Target sequence: MPRLLLALLVALLAFQAPAQAEIRRLAFVQDDGTLKVGGRTVRLFGIYIPPTNRVCRTSIRPVRCASRAVLQLDLRVDRFVACDRVARHTDRSESAVCRIRVRNSPLGPDIDLSAWMLYHGWAVALPNAPFEYLVLERIARERERGIWGIPVDRVTFR

Starting binder sequence: QEYKEYRERFKELEKKFEKLFKEAEKNPKGGSSEELRKFFQKFEKLLKEMEEFMEEFYEEQFD

Predicted starting complex, target first:
Amino acid sequence: MPRLLLALLVALLAFQAPAQAEIRRLAFVQDDGTLKVGGRTVRLFGIYIPPTNRVCRTSIRPVRCASRAVLQLDLRVDRFVACDRVARHTDRSESAVCRIRVRNSPLGPDIDLSAWMLYHGWAVALPNAPFEYLVLERIARERERGIWGIPVDRVTFR
Amino acid sequence: QEYKEYRERFKELEKKFEKLFKEAEKNPKGGSSEELRKFFQKFEKLLKEMEEFMEEFYEEQFD
């Protein structure tokens, strides 16, 4: 085998083993609390976002009307997320742990959006969620954050 | 660094919950009312400890 051909094969093999950084992608928050990320529908892992009465956010353009939980998620996401898929569903949606950058912590971890939603009272933990998520929901409930601080009839149906 | 310390302490507390549940599994008859009361007292105390620990961390992170 000529030396040039062997060198080319070695170079190709080296090209096939790069370390990859987590990729941040543009995300759009849907009215049902899912994210549209790279053309895929992503459900935030381990949580359910209950519907609340729709309100309109007029302080930021364009004007958006959605449930309070969805508007809060939309404000927190801003534009970019990094999602690690946990499961794929038959309807082509997926469940993922999605993270955003911590504002004042360049050496700290990115913020888990599911944890953020639970802590602020904009989601409930699923029955099989990690124990950490169950505790975060409990804290939010005890502090009457988000959905836990509004009348029950406003959370259920309109 | 701060998150690594958080995860280590979280796992320590989680092990205390596991130990508590394993001790409860040794109850052969489904527990007397007194044994159930003691279990829930220990559970609530440990849960409050976990809540205070987690709230302190997340309050700092989400500010």
């Amino acid at each position: 085998m000529p030396r040039l051909l062997l060198a080319l094969l070695v170079a190709l093999l080296a090209f096939q083993a790069p370390a990859q950084a987590e990729i941040r992608r543009l995300a759009f928050v849907q009215d049902d609390g899912t994210l549209k990320v790279g053309g895929r529908t992503v459900r935030l892992f381990g949580i359910y976002i209950p519907p609340t009465n729709r309100v309109c956010r007029t302080s930021i353009r364009p004007v958006r009307c959605a449930s309070r939980a969805v508007l809060q998620l939309d404000l927190r996401v801003d534009r970019f997320v990094a999602c690690d898929r946990v499961a794929r569903h038959t309807d082509r949606s997926e469940s993922a742990v999605c993270r955003i950058r911590v504002r004042n912590s360049p050496l700290g971890p990115d913020i888990d959006l599911s944890a953020w939603m639970l802590y602020h009272g904009w989601a409930v933990a699923l029955p099989n969620a990690p124990f950490e998520y169950l505790v975060l929901e409990r804290i939010a409930r005890e502090r009457e954050r988000g959905i836990w601080g509004i009348p029950v009839d406003r959370v259920t149906f309109r | 660094q701060e998150y690594k310390e958080y995860r280590e302490r979280f796992k320590e507390l989680e092990k205390k919950f596991e130990k508590l549940f394993k001790e409860a599994e040794k109850n052969p008859k489904g527990g007397s009312s007194e044994e159930l009361r003691k279990f829930f007292q220990k559970f609530e105390k440990l849960l409050k400890e976990m809540e205070e620990f987690m709230e302190e961390f997340y309050e700092e992170q989400f500010d």

The target is a thermonuclease family protein from Pseudomonadota, or possibly one domain of it, and the binder is a 63-residue minibinder with two helices. All structures and binding outcomes are computed, and none is measured.

The site is mostly helical. Target residues Phe131, Val135, Leu136 and Ile139 form a nonpolar stretch bordered by Glu132, Arg138, Glu142, Arg143 and Arg145. Beside it lie Pro109, Ile111, Ala115, Trp116, Tyr119 and His120. The binder's second helix runs across both regions, while its first helix mainly meets Phe131 and Glu132. Each design is compared with the reference, the best sequence up to that point, beginning with the starting binder. All substitutions are in the binder.

## Design 1: R7I and Y58I

For this binder, R7I with Y58I is predicted to hinder binding severely. No reliable complex emerges, so only the original contacts can be described. Binder Arg7, in the first helix, forms a salt bridge with target Glu132. Tyr58, in the second, donates a hydrogen bond to that glutamate and rests against Ala115, Tyr119 and Leu136. Isoleucine can supply neither polar interaction, although the two losses cannot be weighed separately.

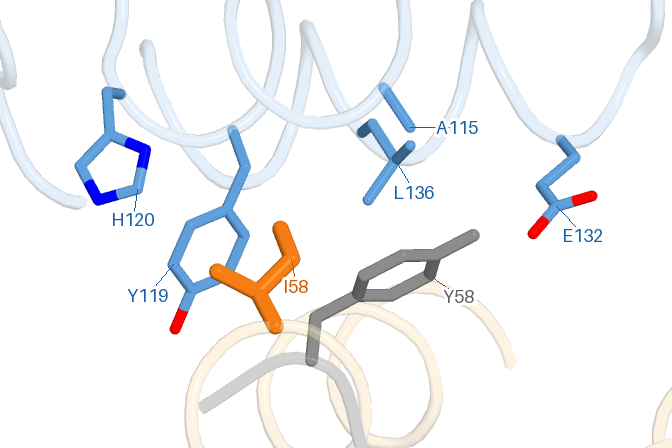
Y58I overlaid on the reference pose near target Tyr119, Glu132 and Leu136, with the old side chain gray, the new one orange and target residues blue. Only one of the repeated predictions is pictured each time, with dashes for its possible hydrogen bonds; the description keeps to bonds found in a majority of the models.

## Design 2: F10Y, F17L and E51D

When introduced together, F10Y, F17L and E51D are predicted to impair binding greatly, and the binder's placement becomes uncertain. In the reference, first-helix residues Phe10 and Phe17 touch target Glu132 and Phe131, respectively. Glu51, in the second helix, lies along Ile139 and pairs with Arg138. Adding a hydroxyl, removing a ring or shortening the acid could each disturb the fit.

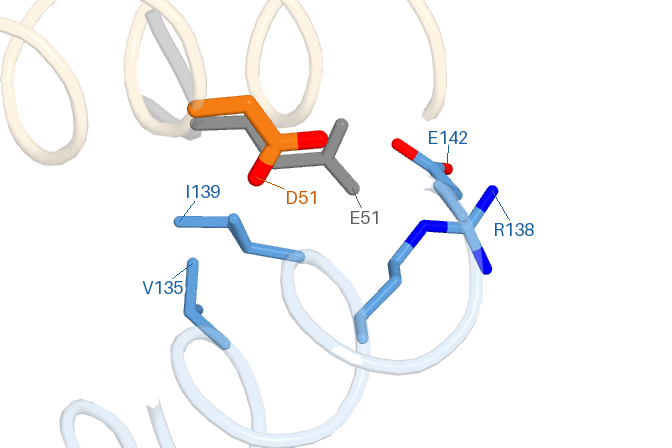
E51D overlaid on the reference pose near target Arg138, Ile139 and Glu142.

## Design 3: E55Q and Q61L

Given E55Q and Q61L, the design is expected to fall far short of the reference in binding, with no dependable binding mode. Binder Glu55 covers target Ile139 and forms salt bridges with Arg143 and Arg145, whereas Gln61, near the end of the second helix, only grazes Val102 and Ile111. Glutamine keeps the size of glutamate but drops its charge, a plausible though unisolated cause.

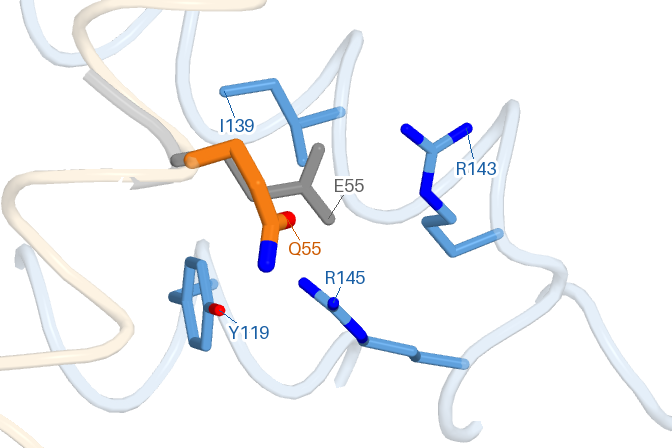
E55Q overlaid on the reference pose near target Ile139, Arg143 and Arg145.

## Design 4: M50L

M50L is expected to weaken binding sharply, leaving no trustworthy complex. Binder Met50, in the second helix, sits against target Phe131 and Val135. Leucine is also nonpolar, but it is shorter and branched, which suggests that this spot depends on methionine's reach or flexibility.

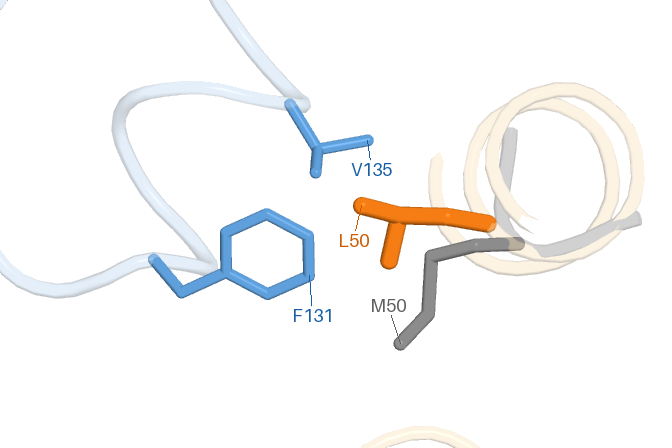
M50L overlaid on the reference pose beside target Phe131 and Val135.

## Design 5: Y6L and E55Y

For this binder, Y6L with E55Y is predicted to hinder binding severely, and the pose is unresolved. Leucine cannot reproduce the hydrogen bond from first-helix Tyr6 to target Glu132, and tyrosine at position 55 offers no charge to Arg143 and Arg145. Either loss may contribute.

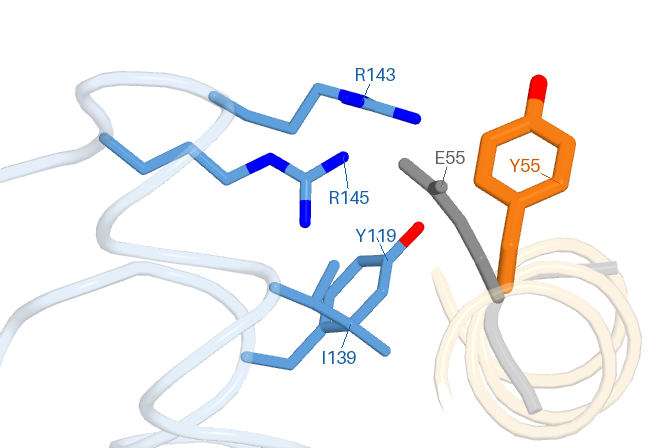
E55Y overlaid on the reference pose near target Tyr119, Ile139, Arg143 and Arg145.

## Design 6: K48Q and E55R

When introduced into this binder, K48Q and E55R are predicted to impair binding greatly, again without a reliable pose. Binder Lys48, in the second helix, pairs with target Glu142 but lies near the like-charged Arg138, and glutamine would remove both effects. Arg55 would face Arg143 and Arg145, probably turning attraction into repulsion. The starting binder remains the reference.

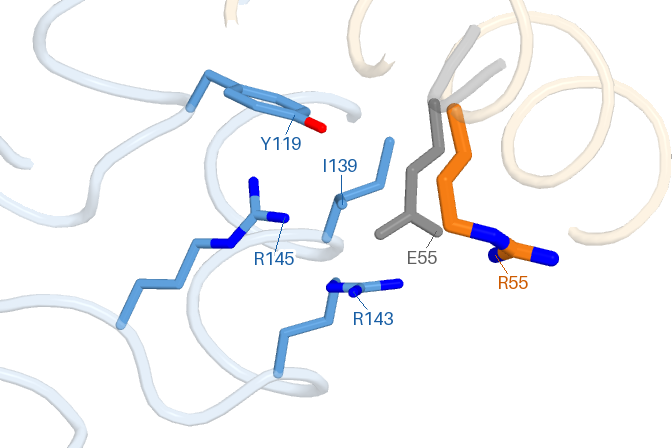
E55R near target Tyr119, Ile139, Arg143 and Arg145.

## Design 7: E51M

Given E51M, the design is expected to surpass the reference in binding. Binder Glu51 forms a salt bridge with target Arg138 but sits close to the like-charged Glu142. Methionine gives up the bridge and lies against Arg138, Ile139 and Glu142. The gain probably comes from relieving repulsion while covering nonpolar surface, including the carbon portions of the charged side chains.

Elsewhere, binder Glu55 and Glu59 reach target Tyr119, Glu59 pairs with Arg145, and Leu47 loses touch with Arg138. E51M is carried forward.

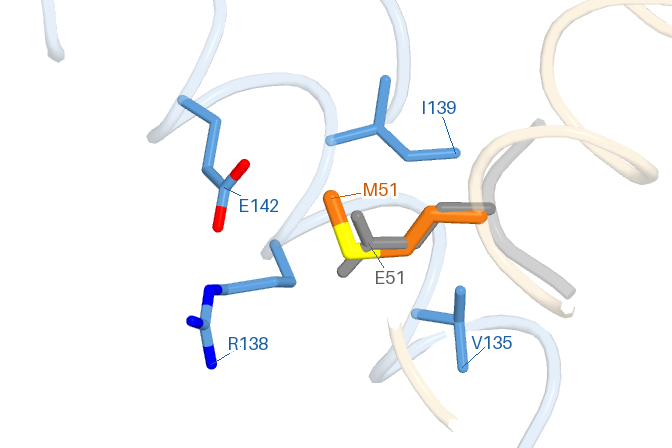
E51M among target Val135, Arg138, Ile139 and Glu142.

## Design 8: E59R

E59R is expected to leave binding about as it is. Binder Glu59, late in the second helix, has a hydrogen bond to target Tyr119 and a salt bridge with Arg145. Arginine loses both and only brushes Tyr119, and binder Glu55 also loses contact with that ring. Tolerance of a charge reversal suggests that these interactions add little here. The reference keeps Glu59.

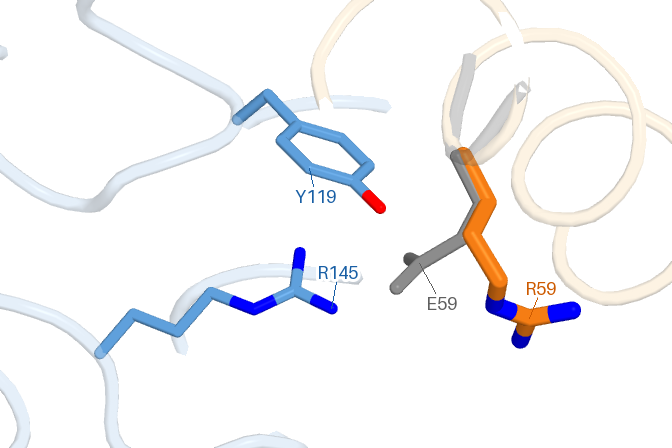
E59R near target Tyr119 and Arg145.

## Design 9: Y58K

For this binder, Y58K is predicted to hinder binding severely. Lysine still touches target Tyr119 and turns the hydrogen bond with Glu132 into a salt bridge, but it loses Ala115 and Leu136. Binder Glu59 also loses its partners and Tyr6 its packing against Glu132, while Tyr3 gains contact with Pro109. A charge pair apparently cannot replace the broad ring that fills this space.

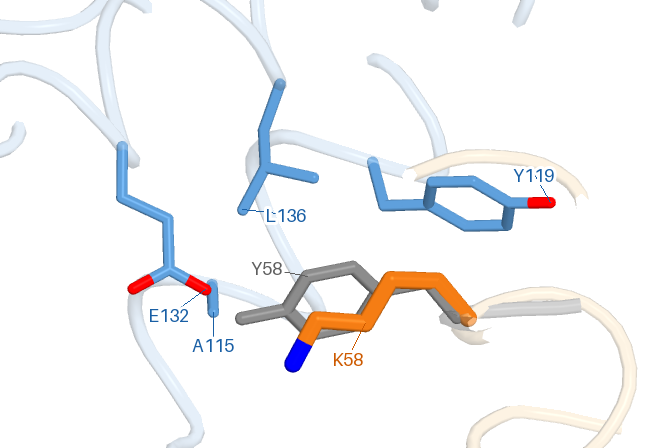
Y58K among target Ala115, Tyr119, Glu132 and Leu136.

## Design 10: Y3E and E59D

When introduced together, Y3E and E59D are predicted to improve binding. Binder position 3, early in the first helix, has no lasting target contact before or after. Asp59 keeps the hydrogen bond to target Tyr119 but loses the bridge to Arg145, and the backbone of binder Glu55 gains a hydrogen bond to Tyr119. These shifts do not clearly explain the gain or assign it to either substitution. Both enter the reference.

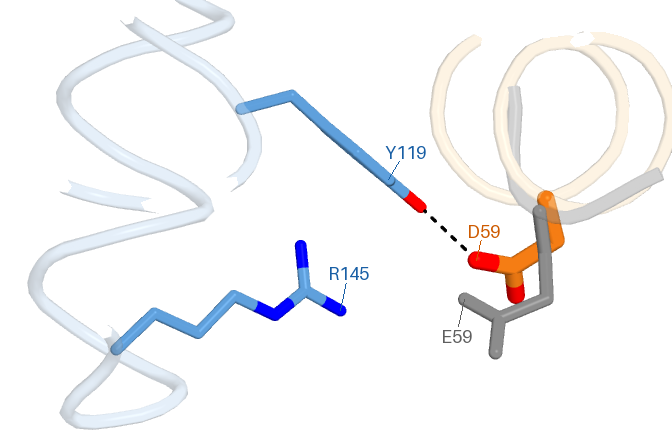
E59D near target Tyr119 and Arg145.

## Design 11: R7L, E55Y and Y58P

Given R7L, E55Y and Y58P, the design is expected to bind far more weakly than the reference, and no credible complex forms. The substitutions remove the groups through which binder Arg7 and Tyr58 engage target Glu132, along with the charge facing Arg143 and Arg145. Proline, which lacks a backbone NH, may also distort the second helix.

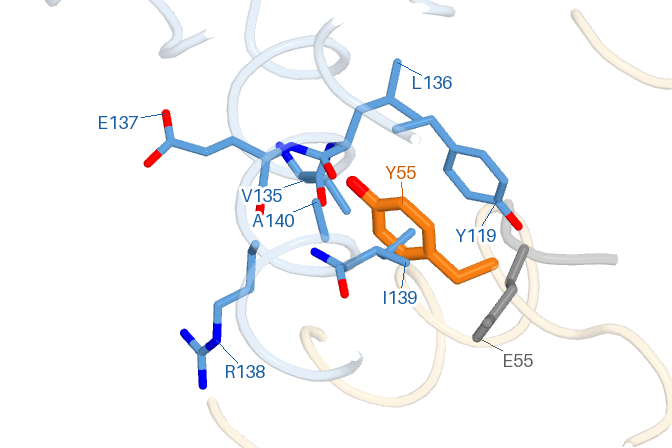
E55Y overlaid on the reference pose near target Tyr119 and the stretch from Val135 to Ala140.

## Design 12: M54A

M54A is expected to weaken binding. Binder Met54, in the second helix, nestles against target Glu132, Val135 and Leu136, whereas alanine makes only glancing contact with Val135, Leu136 and Ile139. The small side chain probably leaves the center of the interface underfilled, and a new contact between binder Glu14 and target Phe131 does not compensate.

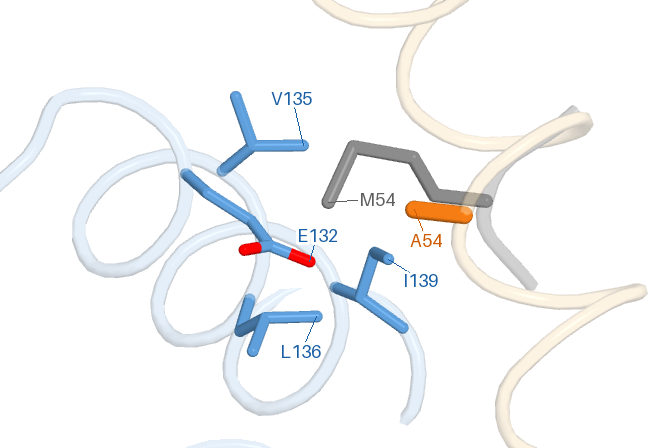
M54A among target Glu132, Val135, Leu136 and Ile139.

## Design 13: F17Y and M51E

For this binder, F17Y with M51E is predicted to hinder binding. Binder Tyr17 touches target Phe131 as phenylalanine does. Glu51 restores both the salt bridge with Arg138 and the unfavorable proximity to Glu142. The result agrees with the preference for methionine in design 7, although the added hydroxyl at position 17 may contribute.

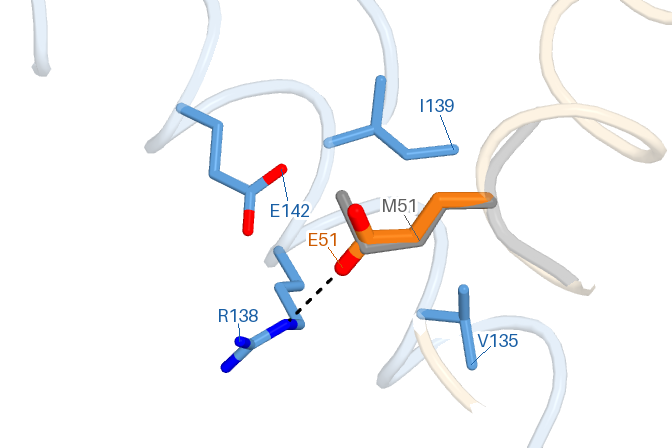
M51E among target Val135, Arg138, Ile139 and Glu142.

## Design 14: E55W and Q61Y

When introduced into this binder, E55W and Q61Y are predicted to impair binding greatly, leaving the pose in doubt. Tryptophan puts a bulky, neutral ring where Glu55 pairs with target Arg143 and Arg145. Binder Gln61, which in the current reference touches Pro109 and hydrogen-bonds to the backbone of Asp110, also becomes larger. Lost charge and crowding are both possible causes.

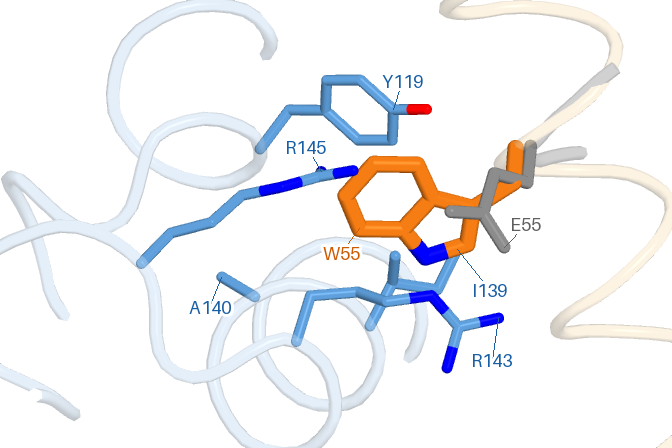
E55W overlaid on the reference pose near target Tyr119, Ile139, Arg143 and Arg145.

## Design 15: F10H and D59E

Given F10H and D59E, the design is expected to fall far short of the reference in binding, with no reliable placement. Binder Phe10 rests against target Glu132, and Asp59 hydrogen-bonds to Tyr119. Because earlier references accommodate Glu59, the smaller, more polar ring of His10 is the likelier cause, but it is not tested alone.

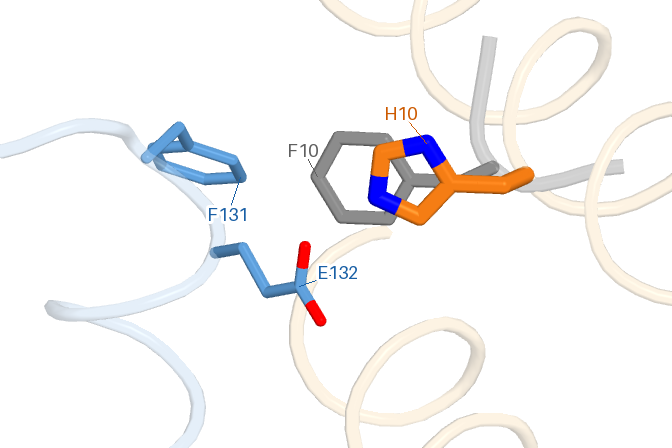
F10H beside target Phe131 and Glu132.

## Design 16: Q1M, Q61L and F62Y

Q1M, Q61L and F62Y together are expected to improve binding. Binder Tyr62, at the end of the second helix, keeps phenylalanine's contacts with target Ile111, Trp116, Tyr119 and His120, loses Ala115, and adds a hydrogen bond to the Trp116 backbone. Leu61 stays against Pro109 but gives up the hydrogen bond to Asp110. Position 1 has no persistent target contact as either residue. Elsewhere, binder Met50 loses Phe131, and Glu55 loses its backbone hydrogen bond to Tyr119.

The new hydroxyl and a nonpolar neighbor for Pro109 are plausible benefits, but neither is isolated. The tolerance of Leu61 here also points toward E55Q as the difficulty in design 3. All three substitutions are carried forward.

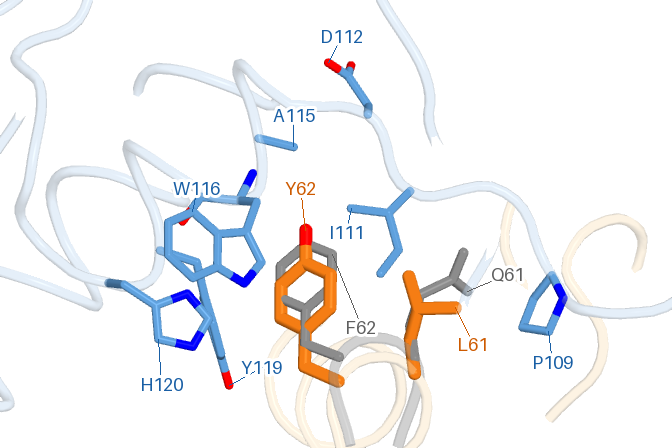
F62Y and Q61L near target Pro109, Ile111, Trp116, Tyr119 and His120.

## The resulting binder

Design 16 is the best overall. It carries Q1M, Y3E, E51M, E59D, Q61L and F62Y, has a confidently modelled interface, and is predicted to bind far better than the starting binder.

Final binder sequence: MEEKEYRERFKELEKKFEKLFKEAEKNPKGGSSEELRKFFQKFEKLLKEMMEFMEEFYDELYD

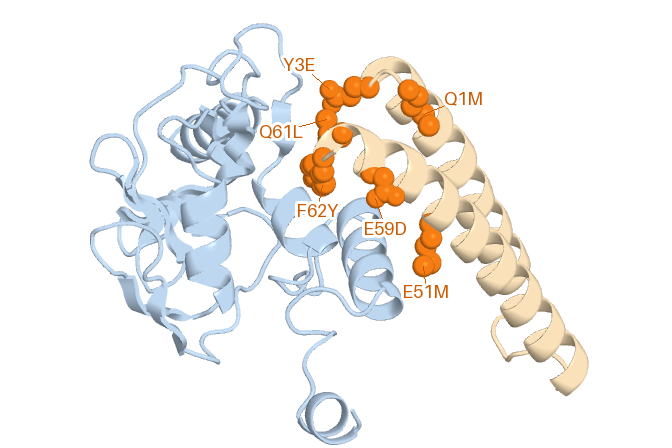
The final complex, with the target pale blue, the binder pale orange and side chains that differ from the start as orange spheres.

## What the predictions favor

The predictions favor long, flexible, nonpolar side chains at binder positions 50, 51 and 54, covering target Val135, Leu136 and Ile139. Methionine outperforms leucine at 50, glutamate at 51 and alanine at 54. Position 58 favors tyrosine, which spans target Tyr119 and Leu136 while hydrogen-bonding to Glu132.

Position 55 appears to need glutamate opposite target Arg143 and Arg145. Every design that replaces it fares far worse, though always with other substitutions present. On similarly indirect evidence, binder Tyr6, Arg7, Phe10 and Phe17 are best retained around target Glu132 and Phe131. Position 59 is more permissive, and Leu61 with Tyr62 appears to suit the patch from target Pro109 to His120.

The predictions argue against shortening or branching the central methionines, placing an acid at 51 beside target Glu142, removing the charge at 55, and trading the ring at 58 for a salt bridge.